Target, an ACB domain-containing protein from leotiomyceta (possibly one domain of it): MVAQSAEFTKATEESKKLKSKPNNDQLLKLYALYKIGTGEDFSKATAPGMFDMTGKAKYNAWKAEVEKGTKPEDAQKEYVKFVEELKSSLGFNA

Starting binder, a nanobody of 113 residues: EVQLVESGGGVVQPGGSLRLSCVASRITFSSHDFAWYRQTPGNQRDWLATIFSMGLELYADSVKGRFTVSRDNAKNTVYLQMNSLRPEDTALYYCRDDNTGYWGQGTLVTVSS

A model of the two together, with the target as the first chain:
């Protein structure tokens, strides 16, 4: 079980209030950082089917972040930082 | 152990709408992420949409703009609102608890005139 910082919790709420929708690469980065930041166990992840290209992108983004060795605490900090960047680039509905 | 029950499938004409429901029987619903998939015979399950516990919604490009995933934590329920349905949306639709890897039994959607 991984404790979520107040800043991380706030960032997860703010990511839903962006004026423009993030592109796929941005969504995949948020997804990967969130899975690690909440302590999800990649060894229990179900691999997507051969023809599920979007599911492959999600799985591979998570796998790549795990392989970097990103720790849950650092993933939470990176998530917060990235959401602040998205608020600046995509706009934010406070 | 998570138990997921999908419902709301049926026969609908092209251009129509359906709302699918996935009811979870576990108290930990509010902290779990859920996803919708669909499957046609002879093919693997295709991911459609994911809703995280904190409400972030991800969509496959094939359904973006037509499908909306949502959740009601008070009812332990995940929804998939499907609009502007097409014959190619005909499939068995599954809910999955991403935290546990468990799947529901599926609900059939047929889009046909």
């Amino acid at each position: 079980m991984v404790a979520q910082s107040a800043e991380f919790t706030k960032a997860t709420e703010e990511s839903k209030k962006l004026k423009s929708k993030p592109n796929n690469d941005q969504l995949l980065k948020l997804y990967a950082l969130y899975k690690i930041g909440t302590g999800e166990d990649f060894s229990k992840a179900t691999a997507p089917g051969m023809f599920d290209m979007t599911g492959k992108a999600k799985y591979n983004a998570w796998k790549a972040e795990v392989e970097k060795g990103t720790k849950p605490e650092d993933a939470q900090k990176e998530y917060v930082k990235f959401v602040e960047e998205l608020k600046s680039s995509l706009g934010f509905n406070a | 152990e998570v138990q997921l029950v999908e419902s709301g499938g049926g026969v609908v004409q092209p251009g129509g709408s359906l709302r699918l429901s996935c009811v979870a029987s576990r108290i930990t619903f509010s902290s779990h992420d859920f996803a919708w998939y669909r499957q046609t015979p002879g093919n693997q399950r295709d991911w459609l949409a994911t809703i995280f516990s904190m409400g972030l919604e991800l969509y496959a490009d094939s359904v973006k703009g037509r499908f909306t995933v949502s959740r009601d934590n008070a009812k332990n329920t995940v929804y998939l609102q499907m609009n502007s349905l097409r014959p190619e949306d005909t499939a068995l639709y599954y809910c999955r608890d991403d935290n546990t890897g468990y799947w529901g039994q599926g609900t059939l959607v047929t889009v046909s005139s």

The target site was largely helical, combining hydrophobic side chains (L27, L30, Y31, Y34, Y79), lysines (K16, K35, K58) and small polar residues (T12, S15, N24, T54). Loops contributed E40, T46, F51 and D52.

All structures and effects on binding were computed, not measured. Numbering runs sequentially along each chain, without an antibody scheme, and mutations always refer to the binder. Each mutant was built from and compared with the reference, the best design up to that point. The first reference was the starting nanobody, which could not be placed reliably on the target.

## Mutant 1: M54T and D98A

Owing to M54T and D98A, the complex was predicted to weaken. The pair shortened a flexible side chain in CDR2 and removed a negative charge from CDR3. Neither design docked convincingly, so no contact could account for the loss.

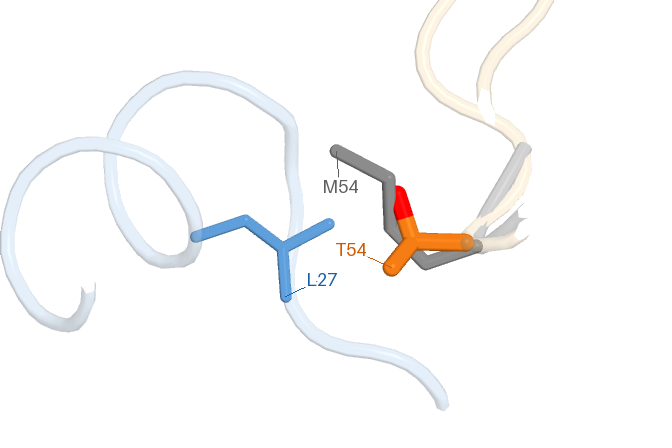
M54T near target L27, with the old binder laid onto the new pose, the old side chain gray, the new one orange and target residues blue. Here and below, any dashes link polar atoms that lie close in one sampled model; the description keeps to bonds found in a majority of the models.

## Mutant 2: M54T and N99D

The M54T and N99D mutant was scored against the reference, and its predicted binding was judged worse. The same CDR2 threonine came this time with an added acid in CDR3. Placement remained uncertain, and the two effects could not be separated.

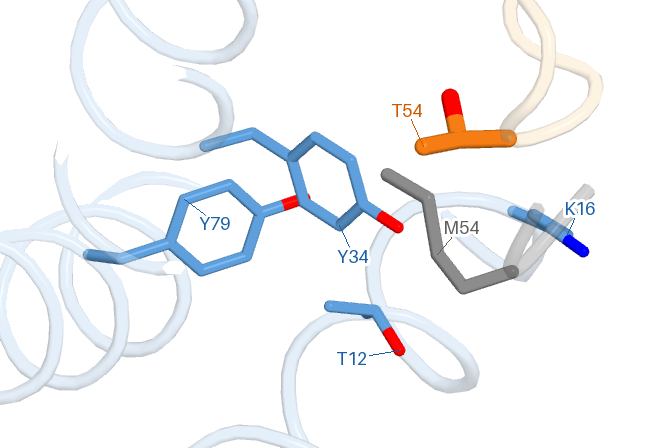
M54T with target T12, K16, Y34 and Y79.

## Mutant 3: N99Q

The outcome of N99Q for modelled engagement of the target was essentially no change. Glutamine kept the CDR3 amide and lengthened it by one carbon, a conservative step that left the binding mode unresolved.

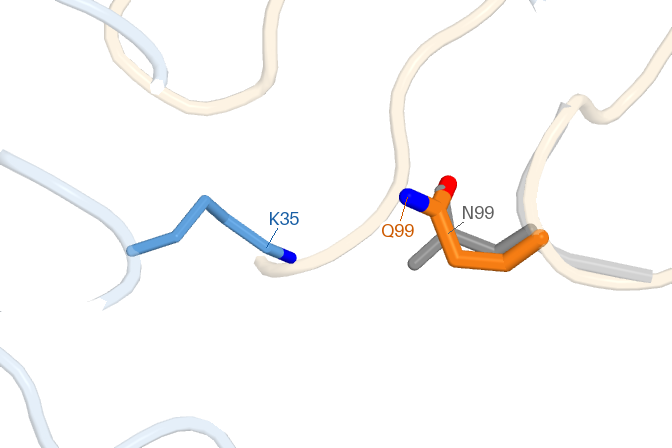
N99Q near target K35, with the old binder overlaid on the new pose.

## Mutant 4: L56I and D98G

Against the reference, L56I with D98G likely lost on predicted binding. Isoleucine moved a branch closer to the CDR2 backbone, while glycine removed a charge and could have loosened CDR3. There were no dependable contacts to explain the result.

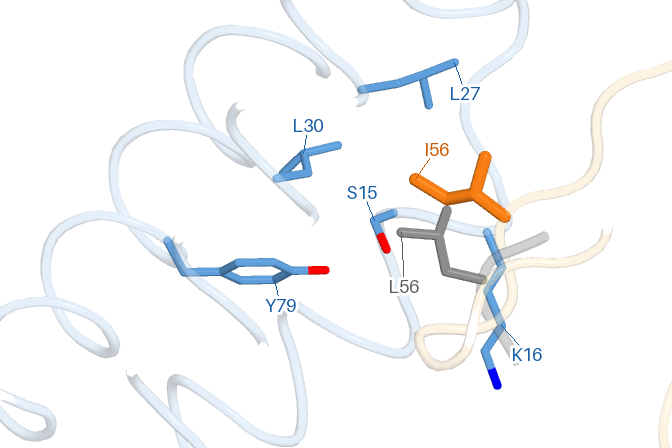
L56I with target S15, K16, L27, L30 and Y79.

## Mutant 5: M54T

The effect of M54T on computed binding was a reduction. This CDR2 mutation was thus unfavorable by itself and may have contributed to the losses in mutants 1 and 2. Without a settled pose, the reason stayed unclear.

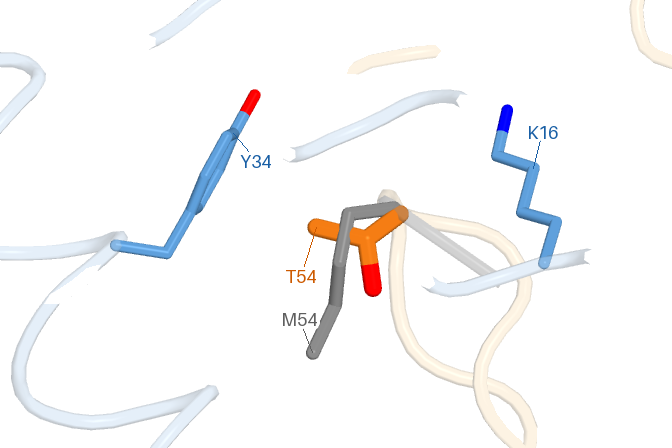
M54T near target K16 and Y34, with the old binder superposed on the new pose.

## Mutant 6: D33I and T50Y

The D33I and T50Y mutant was expected to bind less tightly than the reference. It traded a CDR1 acid for a hydrophobic side chain and put a large ring in CDR2. The extra nonpolar surface yielded no well-defined complex.

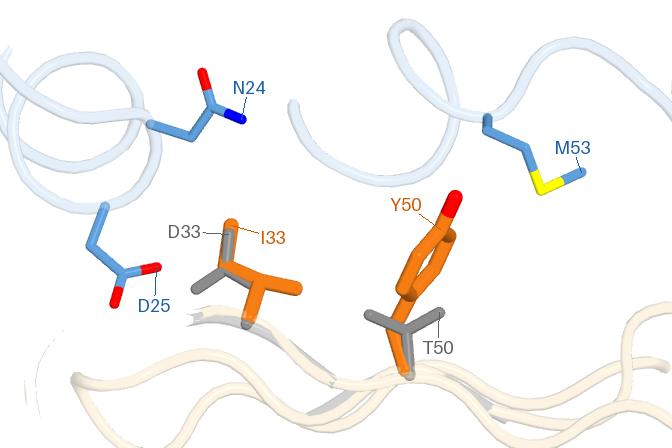
D33I and T50Y near target N24, D25 and M53, with the old binder overlaid on the new pose.

## Mutant 7: D33P

With D33P, the modelled complex weakened. Proline removed the same CDR1 charge and constrained the backbone. Both losing replacements of D33 discarded its carboxylate, hinting that the acid was useful, though neither gave a trustworthy pose.

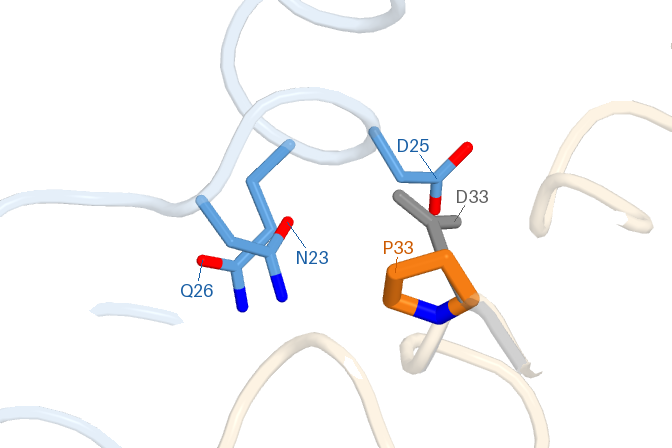
D33P near target N23, D25 and Q26, with the old binder superposed on the new pose.

## Mutant 8: G55V and L58T

The G55V and L58T mutant was judged worse than the reference in predicted binding. Both CDR2 mutations introduced β-branched side chains, which restrict backbone shape. Docking was again ambiguous, leaving the cause open.

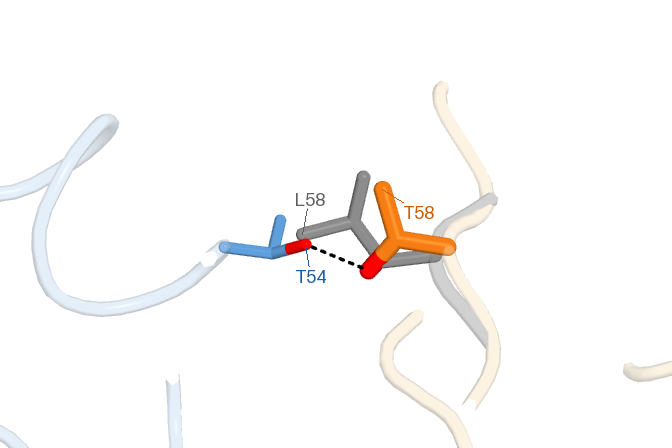
L58T near target T54, with the old binder laid onto the new pose.

## Mutant 9: G101L

The outcome of G101L for predicted engagement was a large improvement. The nanobody now took up a well-defined position, yet its new CDR3 leucine only grazed target D52, too little to explain the gain. Replacing a flexible glycine may instead have steadied the loop. G101L was carried forward as the reference.

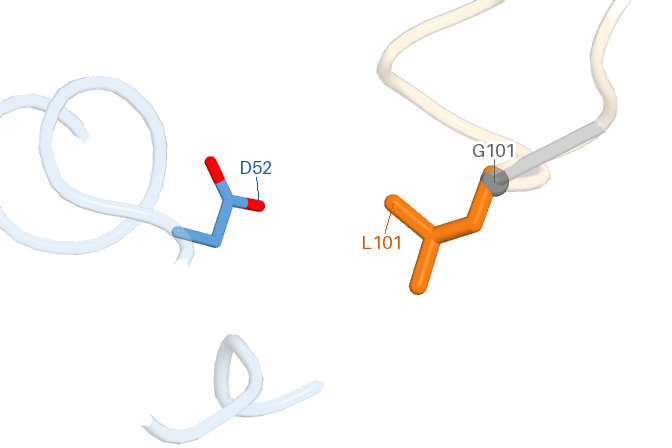
G101L near target D52, with the old binder overlaid on the new pose.

## Mutant 10: G55L and L58V

Against the reference, G55L with L58V lost heavily on computed binding. In CDR2, G55 had brushed target K16, and L58 had rested against target N24 and L27. The mutant had no reliable pose. Crowding at the glycine position or the shorter reach of valine could each have been responsible.

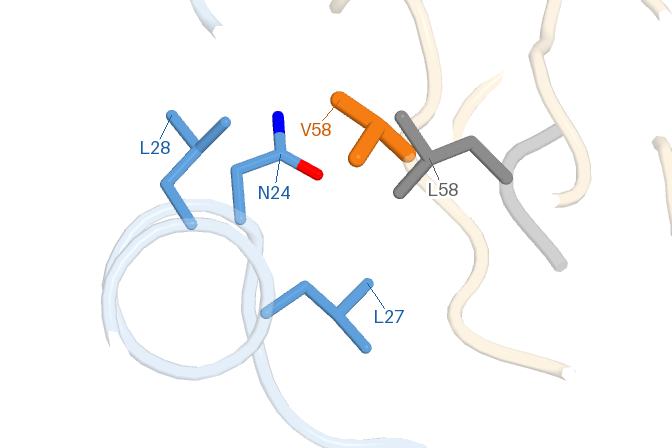
L58V with target N24, L27 and L28.

## Mutant 11: L58T

The effect of L58T on predicted binding was a large reduction. This mutation alone was enough to unsettle the pose. Short, polar threonine probably could not cover target N24 and L27 as the CDR2 leucine had.

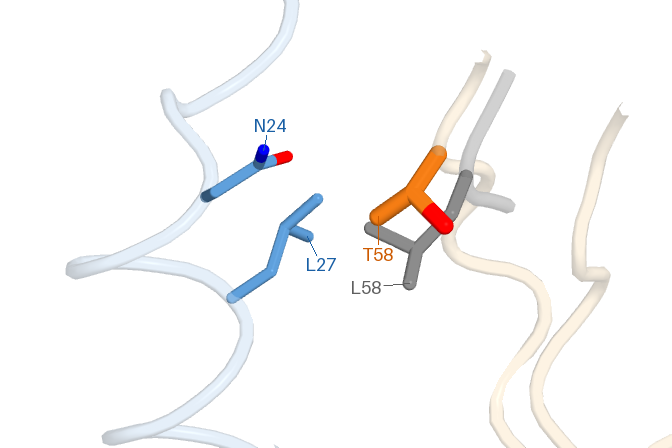
L58T with target N24 and L27.

## Mutant 12: F52Y

Taken alone, F52Y was expected to bind far less tightly than the reference. In CDR2, F52 had lain against target Y31 and K58, where a ring could contact both an aromatic neighbor and a lysine's long carbon chain. One added hydroxyl left the placement uncertain, suggesting little room or no hydrogen-bonding partner for it.

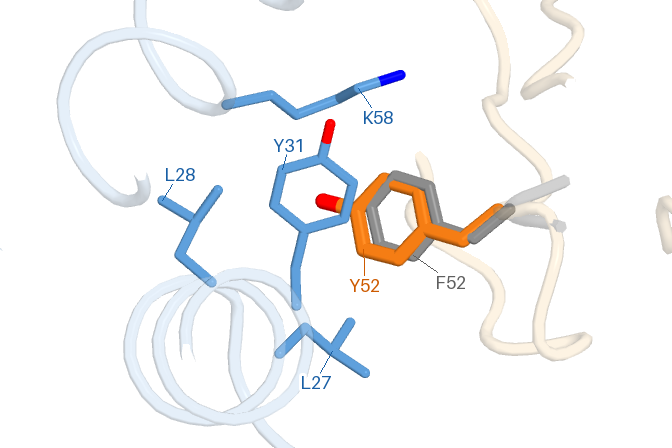
F52Y with target L27, L28, Y31 and K58.

## Mutant 13: D98T and L101N

Owing to D98T and L101N, the predicted complex weakened sharply. In CDR3, D98 had formed a salt bridge with target K58, and L101 had lightly touched target D52. The mutant gave up both the charge and the leucine that had first brought a defined pose. That pose disappeared, but neither mutation could be singled out.

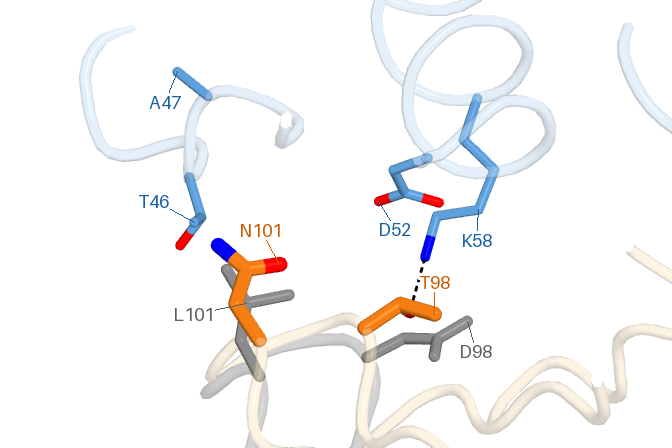
D98T and L101N with target T46, A47, D52 and K58.

## Mutant 14: L58Y and N99D

The L58Y and N99D mutant was judged better than the reference in modelled binding. The CDR2 tyrosine kept leucine's contacts with target N24 and L27 and extended them to target L28 and T54. CDR3 position 99 made no consistent target contact as either amide or acid. Broader packing was a plausible explanation, although the added charge could also have helped. Both mutations entered the reference.

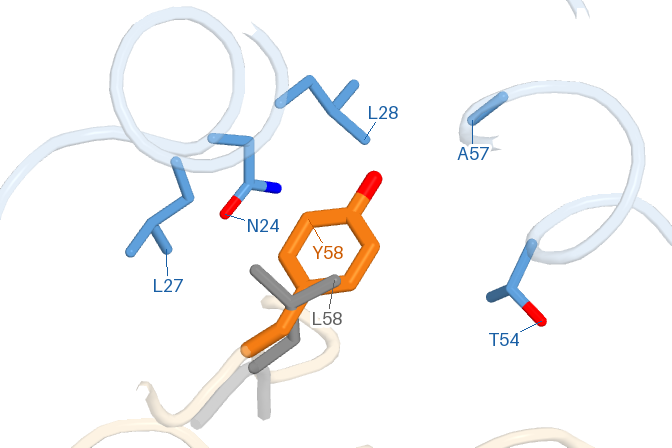
L58Y with target N24, L27, L28, T54 and A57.

## Mutant 15: F52L

The outcome of F52L for computed engagement was a severe loss. Leucine kept the CDR2 position hydrophobic but lacked the flat ring that had met target Y31 and K58, and the nanobody no longer docked reliably. Together with F52Y, this suggested a close fit to phenylalanine's shape and nonpolar edge.

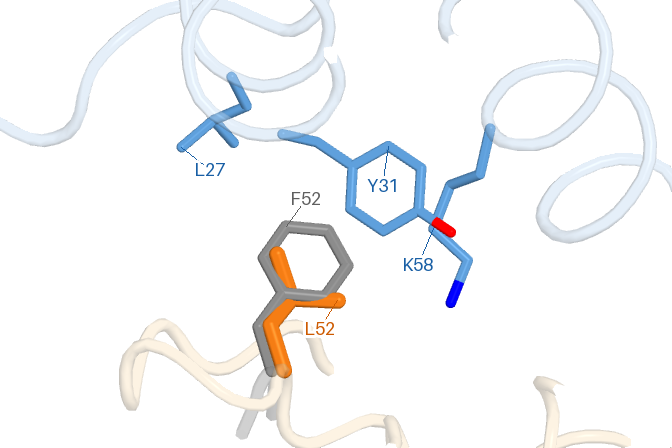
F52L with target L27, Y31 and K58.

## Mutant 16: M54N and Y58M

Against the reference, M54N with Y58M likely won on predicted binding. In CDR2, M54 had packed against target Y31 and Y34 and made a backbone hydrogen bond to target K16. Of these contacts, N54 retained only Y34, but it gained a hydrogen bond to target Y79, a natural partner for an amide. The binder's M58 kept target N24, L27 and T54 while giving up L28.

Elsewhere, binder D33 came to pack against target K58, D99 formed a salt bridge with target K35, and L101 settled against target T46. The gain may therefore have reflected a better seating of the whole nanobody, with neither mutation's share isolated. Both were carried forward.

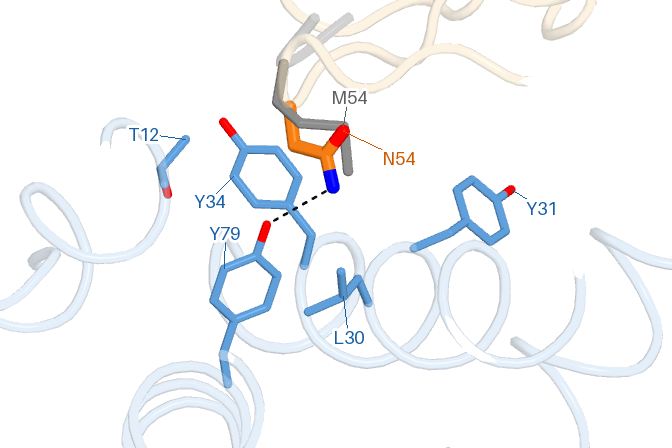
M54N with target T12, L30, Y31, Y34 and Y79.

## Mutant 17: E57K

The effect of E57K on modelled binding was a steep reduction. In CDR2, E57 had only skimmed target K21 and L27, and lysine kept just the touch on L27. Binder L101 also lost its packing against target T46. Reversing the charge near a target lysine may have introduced repulsion and shifted the nanobody.

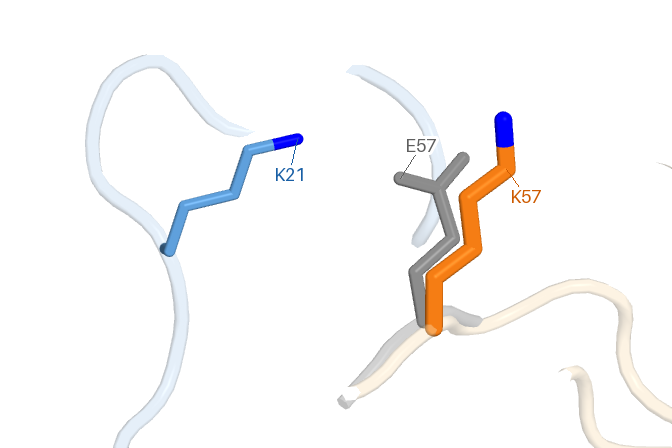
E57K with target K21.

## Mutant 18: S53A

Taken alone, S53A was expected to bind more tightly than the reference. Serine and alanine at this CDR2 position both made only glancing contact with target Y34, so the contacts did not explain the gain. Dropping the hydroxyl may have lowered the cost of shedding water. The mutation was kept.

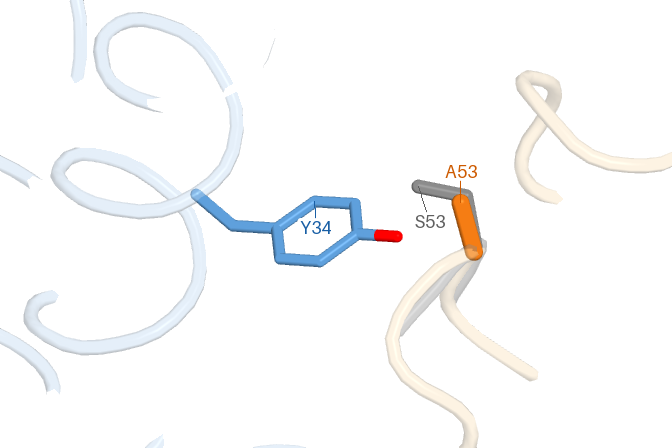
S53A with target Y34.

## Final design and target preferences

The best design carried S53A, M54N, L58M, N99D and G101L. It had a well-defined modelled interface and was predicted to bind far better than the start.

Final sequence: EVQLVESGGGVVQPGGSLRLSCVASRITFSSHDFAWYRQTPGNQRDWLATIFANGLEMYADSVKGRFTVSRDNAKNTVYLQMNSLRPEDTALYYCRDDDTLYWGQGTLVTVSS

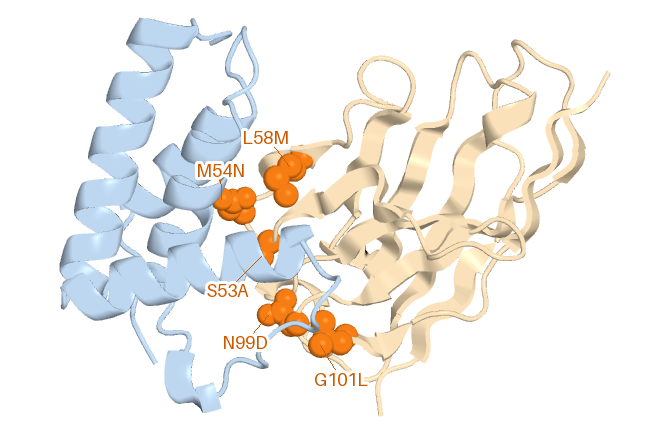
The final complex, with the target pale blue, the binder pale orange and side chains differing from the start as orange spheres.

The predictions favored CDR2 packing against the target's helices. Binder F52, against target Y31 and K58, tolerated neither tyrosine nor leucine. Position 58 suited a long or large hydrophobic side chain over target N24 and L27, with leucine, tyrosine and methionine all supporting a pose. Binder L56 covered target S15, K16, L27 and L30, and framework W47 met target T54. Alanine was preferred to serine at binder position 53, while asparagine at 54 packed against target Y34 and hydrogen-bonded to Y79.

Complementary charges completed the modelled interface. Binder D33 and D98 paired with target K58, D99 with target K35, and R96 with target D52, although their individual contributions in this pose were not isolated. Leucine at binder position 101, finally resting on target T46, was strongly preferred to glycine.

On the binder, the predictions argued against threonine at 54 or 58, a positive charge at 57 and, less conclusively, removal of the acids at 33 and 98. They favored keeping F52 and L101, with close hydrophobic packing from CDR2 and acids facing the target's lysines.